Reshaping a nanobody against cellulose synthase

The surface covered by this nanobody, on a cellulose synthase sequence from Gammaproteobacteria, consisted mostly of beta strands, with a few loop residues alongside. It mixed charged, polar and hydrophobic side chains.

Target sequence: MATGATLYVFRIDLADQDRNLYGSHSLKVARHPSETAERMVARVLAWCLHADEQLSFGKGLSNPEEADLWLHDDGGDVVHWIEVGEPEPERLKKAARQGRKVSVLGYLRSQPVWWQKQGAAIRQLKDVTVQQVPWEVIQQLASDLPRQVSWQVMISEGMFYITQADGETIECPIETLHD

Starting nanobody: QVQLVESGGGLVQAGGSLRLSCAVSGRIFSDLDMGWFRQAPGKEREFVAGIGALFGSKYVADSAKGRFTISRDNAKNSVYLQMDSLKPEDTALYYCAANDVNEGGTYFKGQPADYWGQGTQVTVSS

The predicted pose of the binder on its target:
């Protein structure tokens, strides 16, 4: 456990109908003092979107050589590098050289401005996908999070459907900006 | 140490019904995603239905939708597959399968489950 991090446990029932992939998982997610609850939620949604037996969270320390999430093959090589937020094009260029596939999940209110400024450079990169989710939904999911969180997550036709402990379902569109 | 024991298979006429059962021991049943798979002779093993440990969410393969229903009884450490409107193409060896939600991300889709039963034969005659 990294120094100063708070440990959250996300118990996720995932039904990804777009990939025909189903399973239940207990995720231990470290949240560092500098990380917002919204960013932690975005990392968990990115995990759901790209779920794989060998997908892992990065260690969460400030390390330019670490993805937010990444997938290693059996030989230990990174085959999928995943960023949440608004990474600089130079970071994505480096990730694409070190990995085979790069995905970005944007969640911040500033994303249209970021994409207007950086989108041309990012579209020149090979094997980079950029998607986003609405800030308002992220804020709602991140509000007053307990240390133990239980969500049912369905992914269907480019939408998250997230059912929280109170039984109400939140719809969260996944918009593809570039692939 | 985990044991999955299927029962309820047999011979049935087309249009008939069967109920398969799978009794589980050696693990905390409430931590297990449970599923049913089947394998016809000369074919790959395929997913039939699954039921989640955490919320009891049910998933049924397209070939079985509307005809098969999965359920679980945590008090009896058992999972069931109710098969209605059976067709000759449902003839197969049916396997109970389990994944422990605490042992990492194994999924019910074309991927092997962590734990398997020995199977029970279902034969549907025309």
């Amino acid at each position: 456990m990294a120094t100063g991090a708070t440990l959250y446990v996300f118990r996720i029932d995932l039904a990804d109908q777009d990939r025909n992939l189903y399973g239940s998982h207990s995720l231990k997610v470290a949240r560092h003092p500098s990380e917002t609850a919204e960013r932690m939620v975005a990392r968990v949604l990115a995990w759901c979107l790209h779920a794989d037996e060998q997908l892992s969270f990065g260690k969460g320390l400030s390390n330019p050589e670490e993805a937010d999430l990444w997938l290693h093959d059996d030989g230990g090589d990174v085959v999928h590098w995943i960023e949440v937020g608004e990474p600089e094009p130079e970071r994505l260029k480096k990730a694409a050289r070190q990995g085979r596939k790069v995905s970005v999940l944007g969640y911040l209110r500033s994303q249209p401005v970021w994409w207007q400024k950086q989108g041309a450079a990012i579209r020149q990169l090979k094997d980079v996908t950029v998607q986003q989710v609405p800030w308002e939904v992220i804020q709602q999911l991140a509000s007053d999070l307990p240390r133990q969180v239980s969500w049912q997550v369905m992914i269907s036709e480019g939408m998250f459907y997230i059912t929280q402990a109170d039984g109400e379902t939140i719809e969260c569109p996944i918009e593809t900006l570039h692939d | 140490q985990v044991q999955l024991v299927e029962s309820g298979g047999g011979l049935v006429q087309a249009g008939g019904s069967l109920r398969l059962s799978c009794a589980v021991s050696g693990r905390i049943f409430s931590d297990l995603d449970m599923g049913w798979f089947r394998q016809a002779p000369g074919k790959e093993r395929e997913f039939v239905a699954g039921i989640g440990a955490l919320f009891g969410s049910k998933y049924v393969a397209d070939s079985a939708k509307g005809r098969f229903t999965i359920s679980r009884d945590n008090a009896k450490n058992s999972v069931y597959l109710q098969m209605d409107s059976l067709k000759p193409e449902d003839t197969a060896l049916y396997y109970c399968a389990a994944n422990d939600v605490n042992e990492g991300g194994t999924y019910f889709k074309g991927q092997p489950a962590d734990y398997w039963g020995q199977g029970t034969q279902v034969t549907v005659s025309s």

Nothing was measured at the bench; all structures and binding outcomes were computed. Residues are numbered sequentially along each chain, not by an antibody scheme.

At the start, the binder's CDR2 loop lay around the target's Asp13 and Ser150 to Gln152, while CDR3 followed its Asn20 to His25 stretch. Each step made replacements in the best design so far, called the reference.

Variant G52F behaved in the predictions as a severely compromised binder. The binder's Gly52 had only grazed target Asp13 and Ser24, and with phenylalanine no reliable binding arrangement emerged. The ring may have been hard to accommodate in this version of the nanobody.

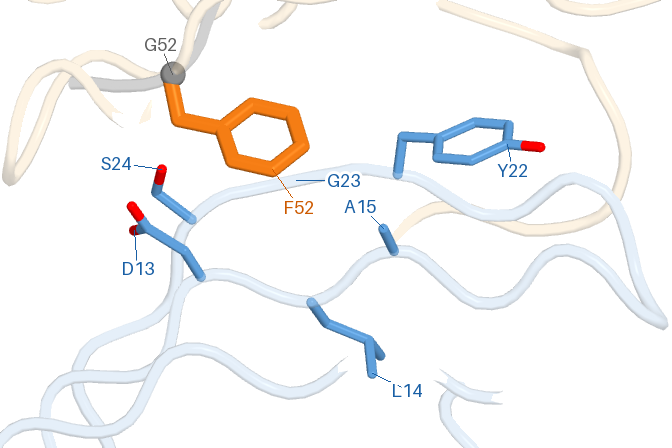
G52F near target Asp13 to Ala15 and Tyr22 to Ser24, with the old residue gray, the new one orange and the target's residues blue. These views use one predicted model apiece and draw its polar contacts as dashes; a bond that most other predictions lack is treated as absent in the text.

With T106K, affinity was expected to fall sharply. The binder's Thr106 had brushed target His25 and Glu53, and the variant could not be placed with confidence. Such light contacts did not explain so large a loss.

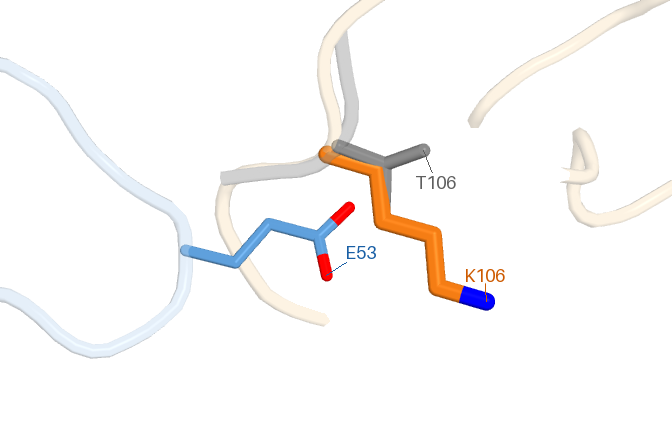
T106K beside the target's Glu53.

The binder with L54I was predicted to bind more avidly than the reference, and took its place. Leucine had rested against target Arg11, Ile12 and Ser24; isoleucine kept Arg11 and Ser24, while the binder's Lys109 gained contact with target Tyr22. Branching nearer the backbone may have seated the loop better, although the binder's Asp114 also approached the like-charged target Glu53.

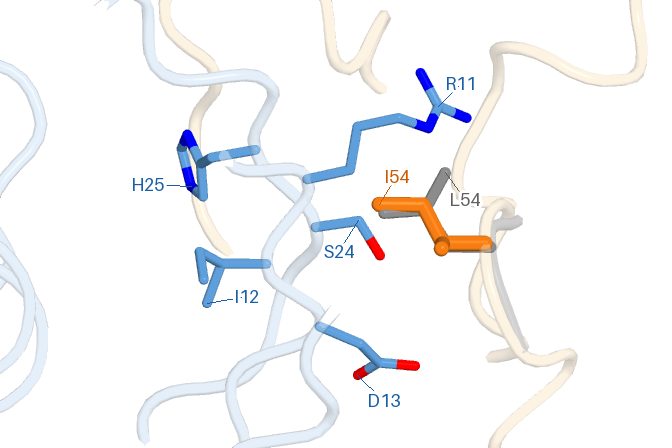
L54I with target Arg11, Ile12, Asp13, Ser24 and His25.

Carrying Y107Q, the binder fell far short of the reference in modelled binding. Its Tyr107 had leaned on target Tyr22, whereas glutamine found no lasting partner. A flexible polar side chain was apparently a poor substitute for a broad ring.

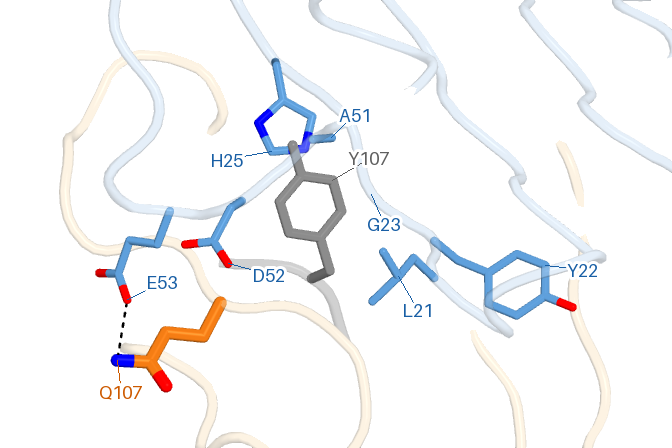
Y107Q among target Leu21 to Gly23, His25 and Ala51 to Glu53.

For F55V, there was reason to expect much weaker binding. The binder's Phe55 had spanned target Asp13, Ser150, Trp151 and Gln152, and valine left the complex uncertain. It was probably too short to bridge those strands.

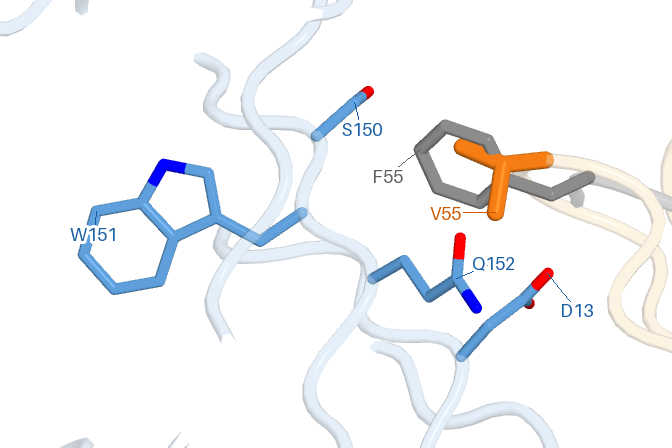
F55V facing target Asp13 and Ser150 to Gln152.

Relative to the reference, D31E+F55P+N102S made a far poorer predicted binder, with no trustworthy placement. The binder's Asp31 and Asn102 had merely skimmed target Arg11 and Ser26, respectively. Losing the Phe55 ring was the likeliest cause, though proline was not tested alone.

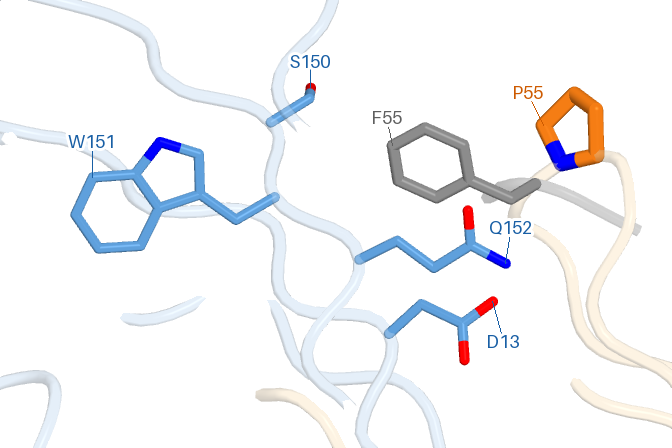
F55P, laid onto the earlier design's pose, with target Asp13 and Ser150 to Gln152.

Variant D31Y+S57H+T106A was modelled as a badly weakened binder whose position was unresolved. The binder's Ser57 had hydrogen-bonded to target Asp13 and Gln152, while the other two residues were peripheral. Histidine may have crowded that polar site, but the three effects could not be separated.

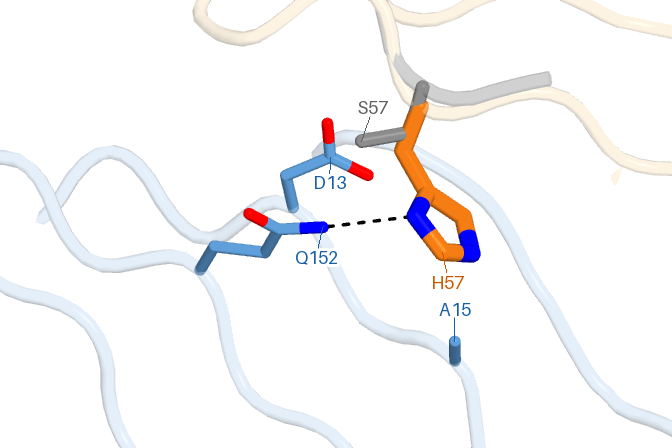
S57H near target Asp13, Ala15 and Gln152.

Once the binder carried D33S, its computed affinity rose greatly, and this became the reference. Asp33, in CDR1, had hydrogen-bonded to both the side chain and backbone of target Ser24, which serine hardly reached. However, the binder's Asp31 gained a salt bridge to target Arg11, and its Ala53 backbone gained hydrogen bonds to target Asp13 and Ser24. A smaller, neutral residue may have eased the cost of burying a charge and let its neighbours settle closer.

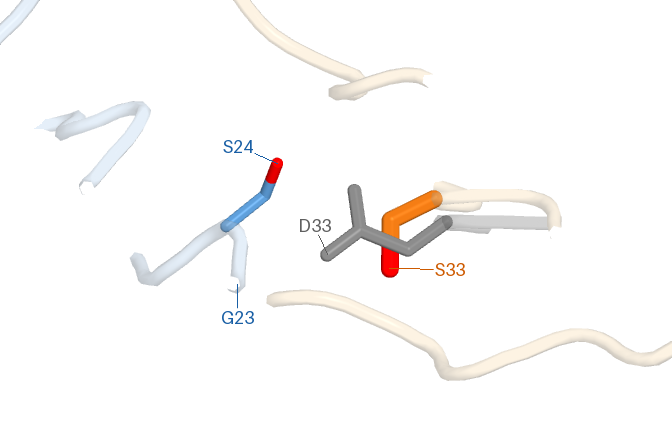
D33S opposite target Gly23 and Ser24.

The binder with G52A+A53Y+S57R was expected to bind far less avidly, and yielded no convincing complex. All three replacements enlarged small residues near target Asp13, where the binder's Ala53 backbone and Ser57 had made hydrogen bonds. Crowding was plausible, though no single replacement could be blamed.

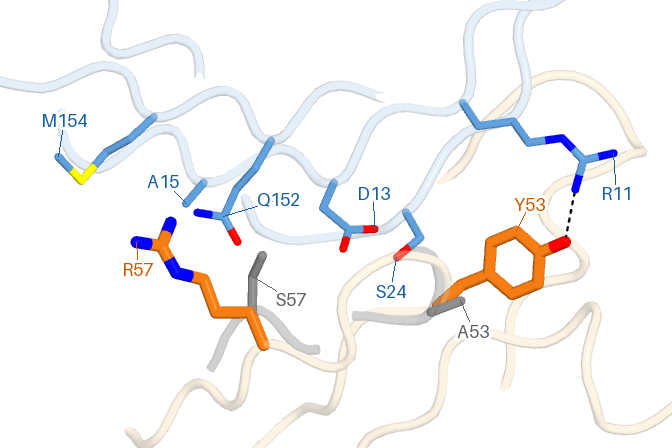
S57R and A53Y with target Arg11, Asp13, Ala15, Ser24, Gln152 and Met154.

Carrying G104D, the binder underperformed the reference in predicted binding. Its Gly104 had lightly touched target His25; aspartate held no steady contact, although the binder's Tyr107 picked up target Trp47. The contacts offered little explanation, but the loop may have benefited from glycine's flexibility.

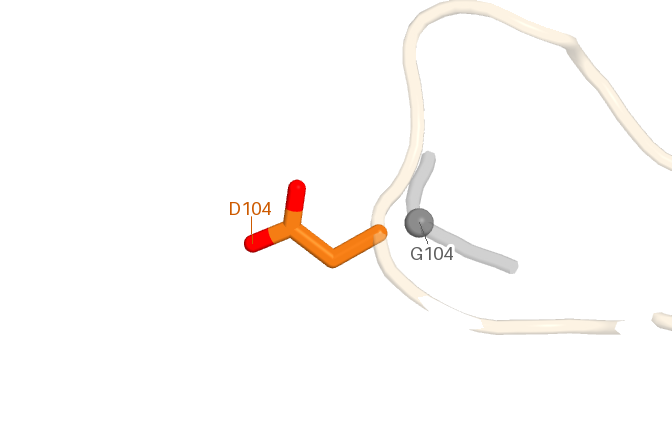
G104D, with no target residue close enough to draw.

With G52F+V101I+Y107F, binding was expected to be stronger, and all three were carried into the new reference. Where glycine had offered almost nothing, Phe52 lay against target Asp13, Leu14, Ala15, Tyr22 and Gly23. Ile101 preserved valine's packing along target Ser24 to Ser26 and its backbone hydrogen bond with Ser26. Phe107 retained tyrosine's contacts with target Leu21, Tyr22, His25, Ala51 and Asp52, and added Gly23.

Nearby, the binder's Lys109 gained hydrogen bonds to target Asn20 and the Tyr22 backbone, while the salt bridge to target Arg11 disappeared. G52F alone had fared very badly in the starting design, so its effect appeared to depend on context. The earlier D33S and L54I, or its two companions here, may have made room for the ring.

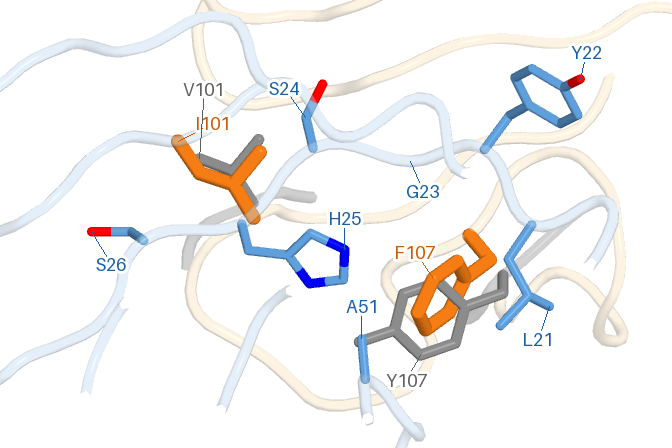
Y107F and V101I along target Leu21 to Ser26 and Ala51.

Compared with that reference, I54T+Y59M+F107I gave a poorer binder in the calculations. Thr54 traded packing for a hydrogen bond to target Arg11, and Met59 kept tyrosine's contact with target Tyr22. Ile107 made only a backbone hydrogen bond with that same Tyr22, suggesting that the lost ring contributed to the decline.

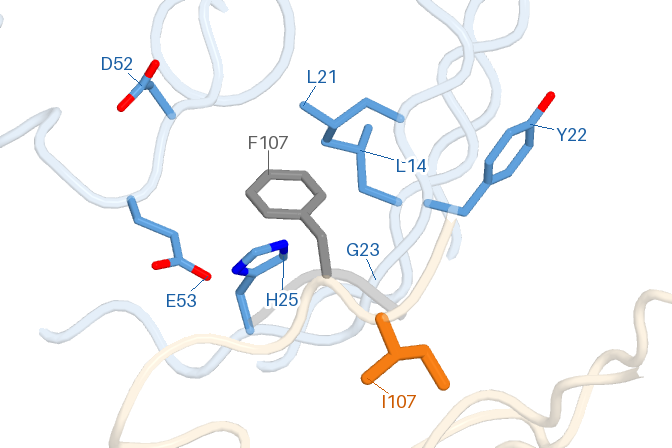
F107I amid target Leu14, Leu21 to Gly23, His25, Asp52 and Glu53.

Variant F107H came out as a weaker predicted binder. Of phenylalanine's broad footprint on the target, histidine retained just Leu21. Aromatic character alone seemed insufficient when the ring was smaller and more polar.

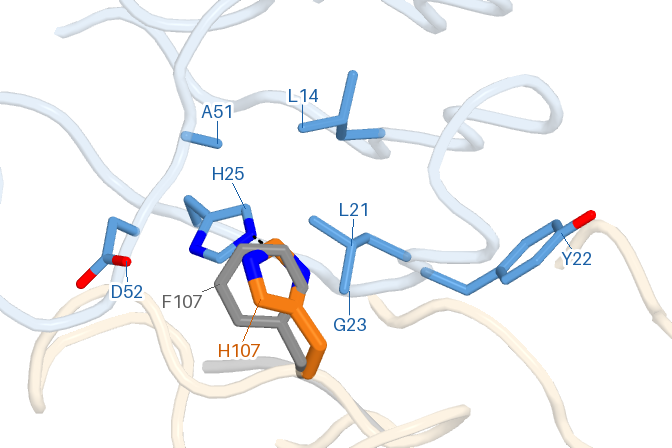
F107H with target Leu14, Leu21 to Gly23, His25, Ala51 and Asp52.

When F55V was tried again on the current reference, computed affinity dropped steeply and no dependable complex was found. The binder's Phe55 had by now added target Gln164 and Ala165 to its earlier partners. Valine's poor showing in both backgrounds strengthened the case for a large ring here.

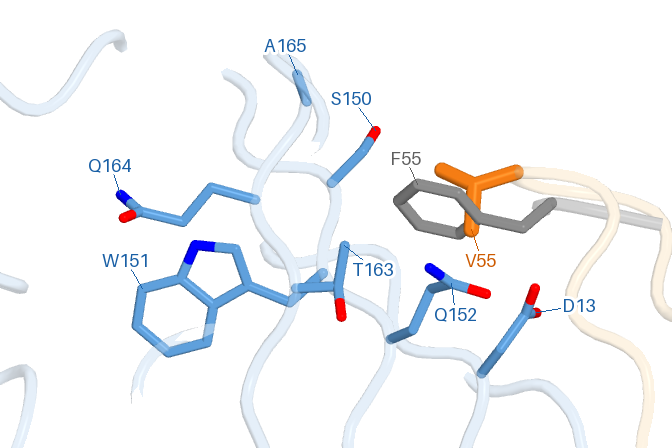
F55V beside target Asp13, Ser150 to Gln152 and Thr163 to Ala165.

The binder with Q111G was predicted to bind about as avidly as the reference, which stayed unchanged. Its Gln111 had hydrogen-bonded to target Asp52 and the Glu53 backbone, whereas glycine only brushed target Leu21. Those bonds may have been worth little more than the bonds to water they displaced.

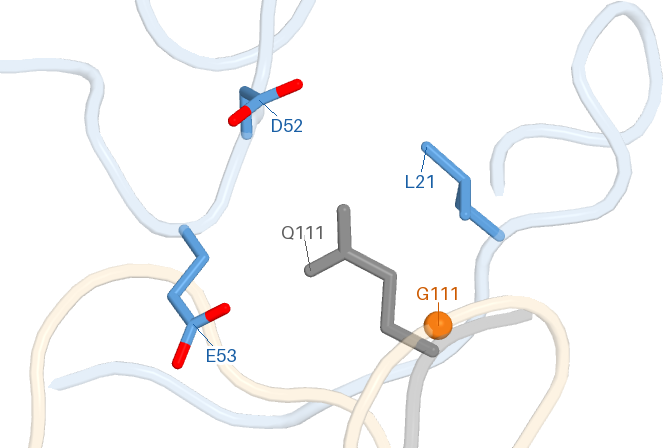
Q111G near target Leu21, Asp52 and Glu53.

The best design overall carried D33S+G52F+L54I+V101I+Y107F. It had a confidently modelled interface and was predicted to bind far better than the starting nanobody.

Final sequence: QVQLVESGGGLVQAGGSLRLSCAVSGRIFSDLSMGWFRQAPGKEREFVAGIFAIFGSKYVADSAKGRFTISRDNAKNSVYLQMDSLKPEDTALYYCAANDINEGGTFFKGQPADYWGQGTQVTVSS

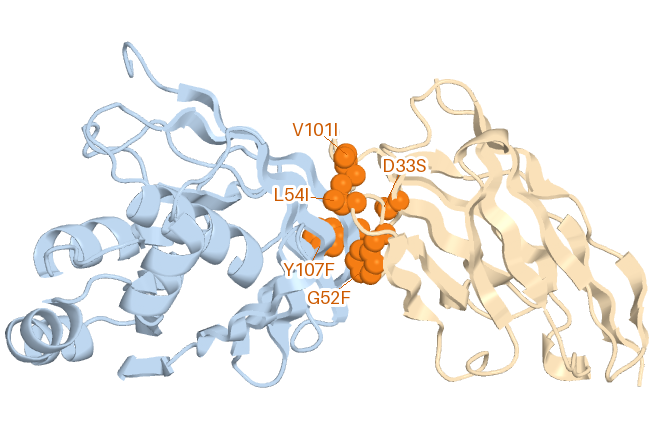
The final complex, with the target pale blue, the binder pale orange and the side chains changed from the start as orange spheres.

Against this target, the predictions favored large hydrophobic rings laid over the strands: binder Phe55 across target Asp13 and Ser150 to Gln152, and binder Phe107 across target Leu21 to Gly23 and His25. Binder Phe52 added packing around target Ala15 and Tyr22, but was favored only alongside other replacements. Backbone hydrogen bonds tied CDR3 to target Tyr22 and Ser26.

Around those rings, the predictions preferred a small neutral serine at binder position 33, isoleucine over leucine at 54 and, less certainly, a small hydrogen-bonding residue at 57. They disfavored smaller side chains at 55, smaller or more polar substitutes for Phe107, aspartate at 104 and lysine at 106, while the hydrogen bonds from position 111 appeared dispensable.